Client: The target is Defective in cullin neddylation protein, from Neocallimastigaceae.

Target sequence: MDALQMGYFEYDEWLKGMKKMGTDSLDKLKQKLPELGNYLQDPVFFKNLYKYSYNFAKIDNQKYIDLEVAIGLWNILLNEENCPIIHSFIEFLNVKQSVKVINKDQWSNFLEFSHNIPSDLNTYDDAGAWPVLFDEYILYLKERQQQ

Starting antibody Fv, numbered sequentially along each chain: VH: DVQLQESGPSLVKPSQTLSLTCSVTGDTKSSNTWSWIRKFPGNRLEYMGYVTNNGNSNYNPSLKSRISITRDTSKNQYYLDLNSVTTEDTATYYCANGNFAYWGQGTLVTVSA VL: DIVLTQSPATLSVTPGNSVSLSCRASQSVEHYLHWYQQKSHESPRLLIKYASRLESGIPSRFRGRGRGTRFRLSINSVETEDFGMYFCQQRGTLTKTFGGGTKLEIK

Consultant: Every structure and binding outcome here comes from prediction rather than measurement.

Client: The first mutant has threonine in place of heavy Gly98, a CDR-H3 residue that grazes target Glu81. Would dropping it mean missing a better binder?

Consultant: No, drop it; predicted binding declines sharply. No reliable pose emerges, perhaps because there is little room for a side chain here.

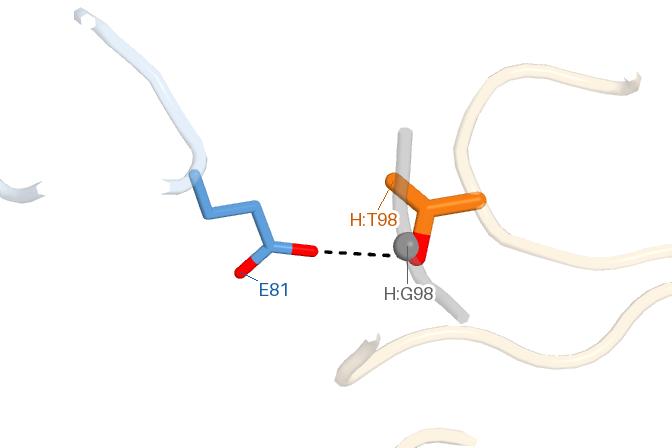
Threonine (orange) in place of heavy Gly98 (gray), with target Glu81 (blue). Each close-up shows one of several predicted models, with close polar atoms joined by dashes; the discussion ignores those that don't recur across predictions.

Client: Next come aspartate in place of heavy Asn56 and leucine in place of light Gly92. The asparagine, in CDR-H2, rests against target Gly37; the glycine, in CDR-L3, skims target Asp42, Pro43 and Val44. What's the binding outcome?

Consultant: A predicted improvement, making this the working design. Both positions keep their contacts, while light Tyr50 gains packing against target Pro84, and light Leu54 against target Ser119. The interface may settle more snugly, but neither substitution can be credited alone.

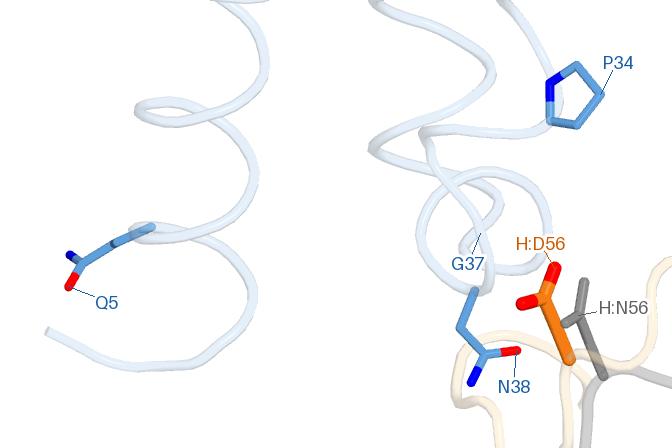
Aspartate in place of heavy Asn56, with target Gln5, Pro34, Gly37 and Asn38.

Client: Help me understand leucine in place of heavy Tyr50, proline in place of heavy Ser57 and leucine in place of light Arg91. In CDR-H2, the tyrosine and the serine's backbone hydrogen-bond to target Asn38, and the tyrosine leans on target Gln41. The CDR-L3 arginine brushes target Pro43. How does recognition change?

Consultant: Modelled recognition suffers badly. The antibody sits differently: heavy Leu50 meets target Asp42, heavy Pro57 makes a backbone hydrogen bond to target Tyr39, and light Leu91 lies against target Pro43. Losing the hold on Asn38 may contribute.

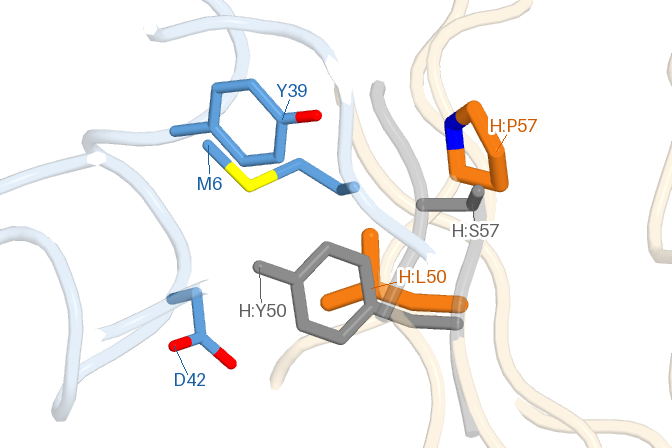
Proline in place of heavy Ser57 and leucine in place of heavy Tyr50, with target Met6, Tyr39 and Asp42, the working design overlaid on the mutant's pose.

Client: I'm tempted to skip aspartate in place of heavy Asn54, which just reaches target Pro34 from CDR-H2. Would I miss a better binder?

Consultant: No, expected binding falls steeply. Aspartate keeps the same faint touch, so the contacts don't explain it. The added negative charge may be unwelcome here.

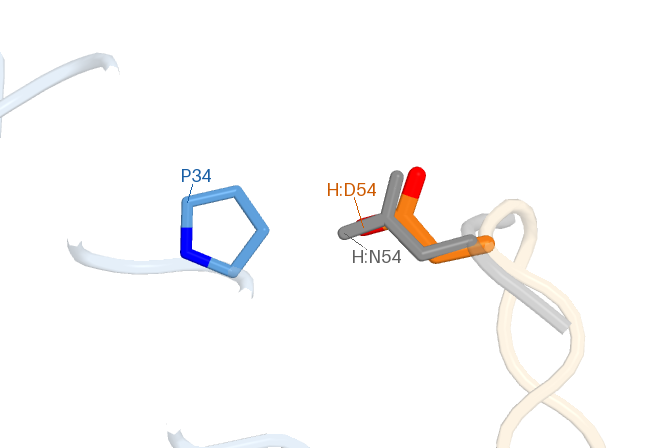
Aspartate in place of heavy Asn54, with target Pro34.

Client: In CDR-L3, what's the outcome of lysine in place of light Arg91 and tryptophan in place of light Leu94? The arginine grazes target Pro43, and the leucine sits against target Gln41 and Asp42.

Consultant: A large predicted reduction, with no dependable pose. Tryptophan may be too bulky for the leucine's space, though lysine could also be responsible.

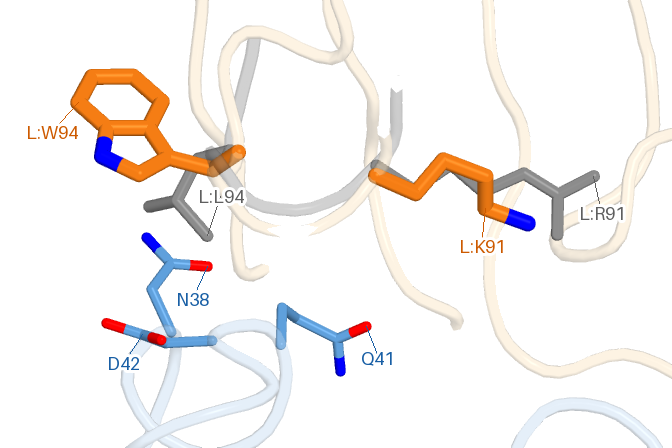
Tryptophan in place of light Leu94 and lysine in place of light Arg91, with target Asn38, Gln41 and Asp42.

Client: Consider tyrosine in place of heavy Ser31, methionine in place of heavy Tyr50 and lysine in place of light Tyr50. The CDR-H1 serine skims target Glu81, and the heavy tyrosine holds target Asn38 and Gln41. The light tyrosine, in CDR-L2, lies against target Pro84 and His115, hydrogen-bonding to the latter. What happens to recognition?

Consultant: It suffers greatly in the prediction, and the pose becomes uncertain. Neither methionine nor lysine offers tyrosine's flat ring and hydroxyl, a plausible cause, although the three effects can't be separated.

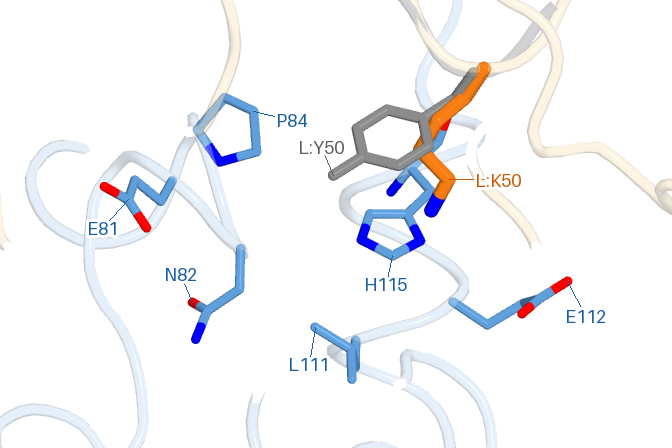
Lysine in place of light Tyr50, overlaid on the working design's pose, with target residues including Pro84, Glu112 and His115.

Client: Another mutant has glutamine in place of heavy Asn32, tyrosine in place of heavy Asn58 and valine in place of light Leu54. Asn32, in CDR-H1, makes a backbone hydrogen bond to target Glu81; Asn58, in CDR-H2, brushes target Asn38; Leu54, in CDR-L2, has packing and a backbone hydrogen bond with target Ser119. Would dropping it cost me a better binder?

Consultant: Yes, keep it; it is predicted to bind better and becomes the working design. Glutamine retains the bond and adds packing against Glu81, tyrosine only brushes Asn38, and valine retains just the bond. Heavy Tyr50 gains packing against target Asn38, while heavy Thr33 trades its hydrogen bond to target Gln41 for packing. Glutamine's extra reach may help, but its effect isn't isolated.

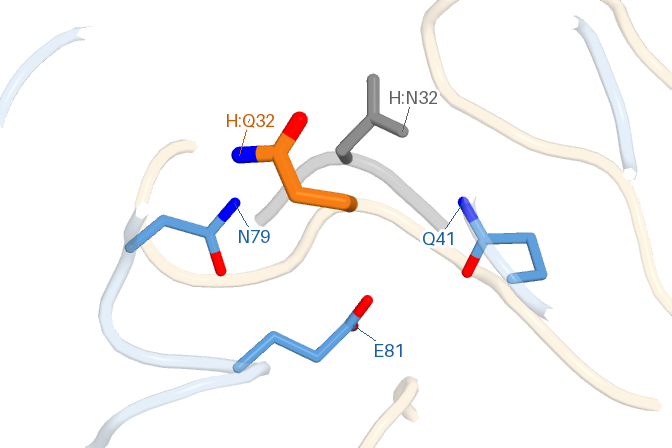
Glutamine in place of heavy Asn32, with target Gln41, Asn79 and Glu81.

Client: What's the outcome of lysine in place of heavy Asn99, a CDR-H3 residue in faint contact with target Glu81?

Consultant: A steep reduction in computed binding, without a trustworthy pose. Lysine might seem suited to a neighbouring glutamate, but its long side chain may not fit.

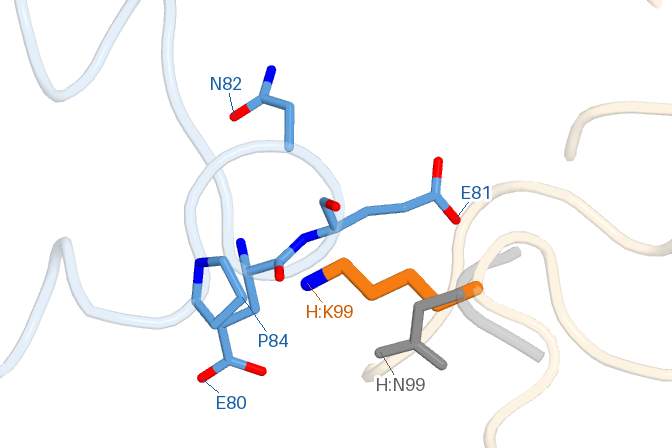
Lysine in place of heavy Asn99, overlaid on the working design's pose, with target Glu80, Glu81, Asn82 and Pro84.

Client: How does recognition respond to threonine in place of heavy Gly98 together with histidine in place of light Tyr50? The glycine grazes target Glu81; the tyrosine rests on target His115 and hydrogen-bonds to it.

Consultant: Predicted recognition suffers severely, and no convincing pose appears. The threonine is already damaging alone, so this says little about histidine except that it provides no rescue.

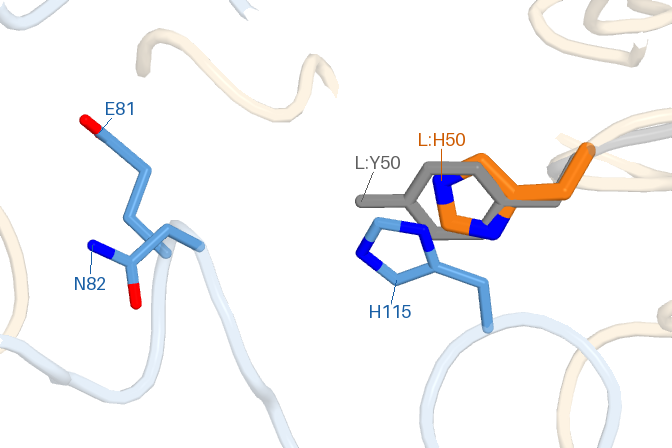
Histidine in place of light Tyr50, overlaid on the working design's pose, with target Glu81, Asn82 and His115.

Client: Would I miss a better binder by omitting leucine in place of heavy Gly98, at that same spot beside target Glu81?

Consultant: No, modelled binding is far weaker, with no reliable placement. Polar threonine and hydrophobic leucine both fare poorly, suggesting the loop needs glycine's small size or backbone freedom.

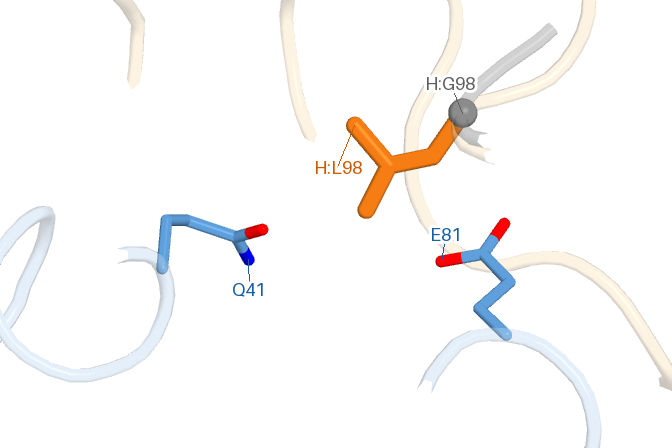
Leucine in place of heavy Gly98, with target Gln41 and Glu81.

Client: Take valine in place of heavy Tyr50, tyrosine in place of heavy Asp56 and glutamate in place of light Tyr32. The heavy tyrosine engages target Asn38 and Gln41, the aspartate meets target Gly37, and the light tyrosine, in CDR-L1, leans on target Pro43. What's the outcome?

Consultant: A large predicted reduction, leaving the pose unresolved. Valine lacks tyrosine's hydrogen-bonding hydroxyl, and charged glutamate is a poor partner for proline's nonpolar ring, but any of the three might contribute.

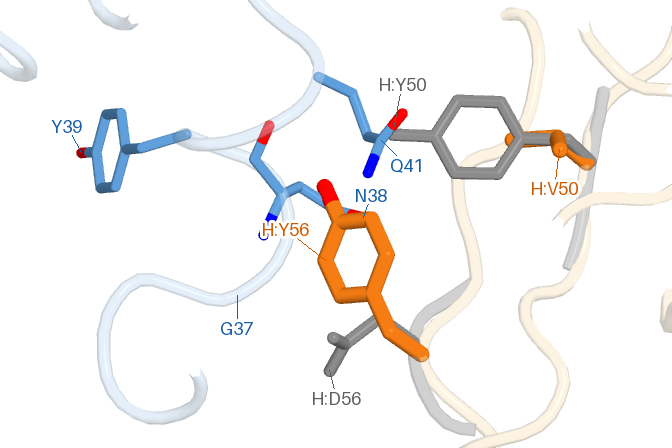
Tyrosine in place of heavy Asp56 and valine in place of heavy Tyr50, overlaid on the working design's pose, with target Gly37, Asn38, Tyr39 and Gln41.

Client: I wonder about recognition with threonine in place of heavy Asp56, methionine in place of light Tyr32 and tryptophan in place of light Lys49. The aspartate and tyrosine meet target Gly37 and Pro43 respectively; the framework lysine just reaches target Pro84.

Consultant: Recognition is expected to be far poorer, and no firm pose emerges. Losing the ring at Pro43 or crowding Pro84 could explain it, and threonine may play a part.

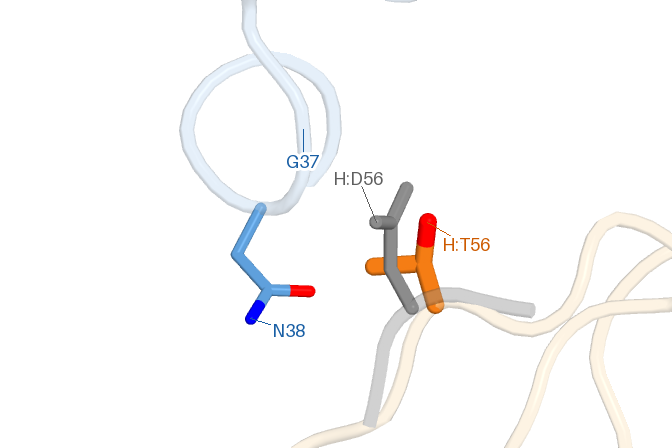
Threonine in place of heavy Asp56, overlaid on the working design's pose, with target Gly37 and Asn38.

Client: Suppose I drop isoleucine in place of light Lys49, that framework residue grazing target Pro84. Am I missing a better binder?

Consultant: Yes, keep it; predicted binding improves, and this becomes the working design. Isoleucine still only grazes Pro84, while heavy Thr33 returns from packing to hydrogen-bonding with target Gln41. These contacts explain little, though removing a charge beside a nonpolar proline may help.

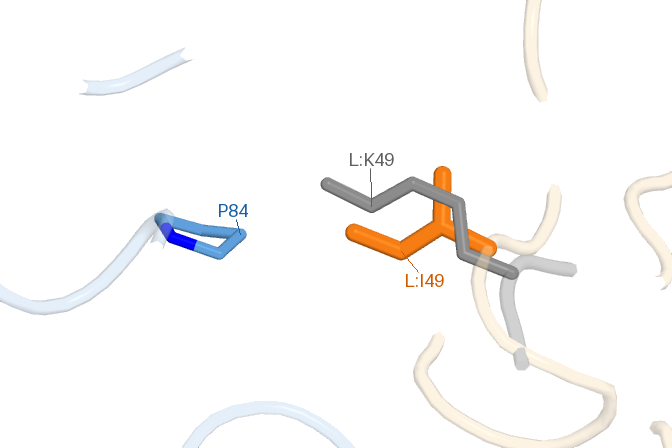
Isoleucine in place of light Lys49, with target Pro84.

Client: What's the outcome of methionine alone in place of light Tyr32, the ring against target Pro43?

Consultant: A large reduction in predicted binding, with no credible pose. Methionine is hydrophobic too, so tyrosine's rigid aromatic face probably matters; such rings often stack well against proline.

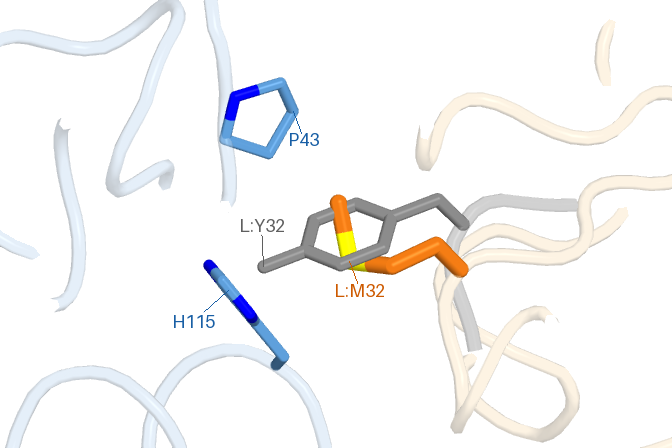
Methionine in place of light Tyr32, with target Pro43 and His115.

Client: Which design is best overall?

Consultant: The working design carrying heavy Gln32, Asp56 and Tyr58 with light Ile49, Val54 and Leu92. It is predicted to bind far better than the start, with a confidently modelled interface.

Its sequence: VH: DVQLQESGPSLVKPSQTLSLTCSVTGDTKSSQTWSWIRKFPGNRLEYMGYVTNNGDSYYNPSLKSRISITRDTSKNQYYLDLNSVTTEDTATYYCANGNFAYWGQGTLVTVSA VL: DIVLTQSPATLSVTPGNSVSLSCRASQSVEHYLHWYQQKSHESPRLLIIYASRVESGIPSRFRGRGRGTRFRLSINSVETEDFGMYFCQQRLTLTKTFGGGTKLEIK

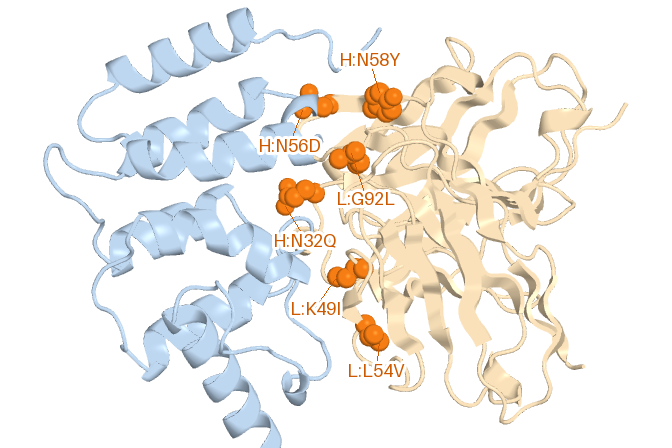
The final complex, with the target pale blue, the binder pale orange and side chains that differ from the start as orange spheres.

Client: So what does this target want from a binder?

Consultant: The predictions favor tyrosines at light 32 against target Pro43, light 50 against target Pro84 and His115, and heavy 50 against target Asn38 and Gln41. The evidence is cleanest for light Tyr32, since the others change only in combinations.

The modelled interface also has heavy Thr33 hydrogen-bonding to target Gln41 and Glu81, light His31 to target His115, and light Arg53 to the backbone of target Ile117. Heavy Gln32, heavy Ser57 and light Val54 make backbone hydrogen bonds to target Glu81, Asn38 and Ser119 respectively. Salt bridges join light Glu30 to target Lys47 and light Arg67 to target Glu112, while light Leu94 nestles against target Leu4 and Gln41.

Positions with little contact matter too. The predictions favor glycine at heavy 98, neutral asparagines at heavy 54 and 99, and isoleucine over lysine at light 49. They argue against bulk at heavy 98, aspartate at heavy 54, lysine at heavy 99, and giving up the interface's aromatic rings.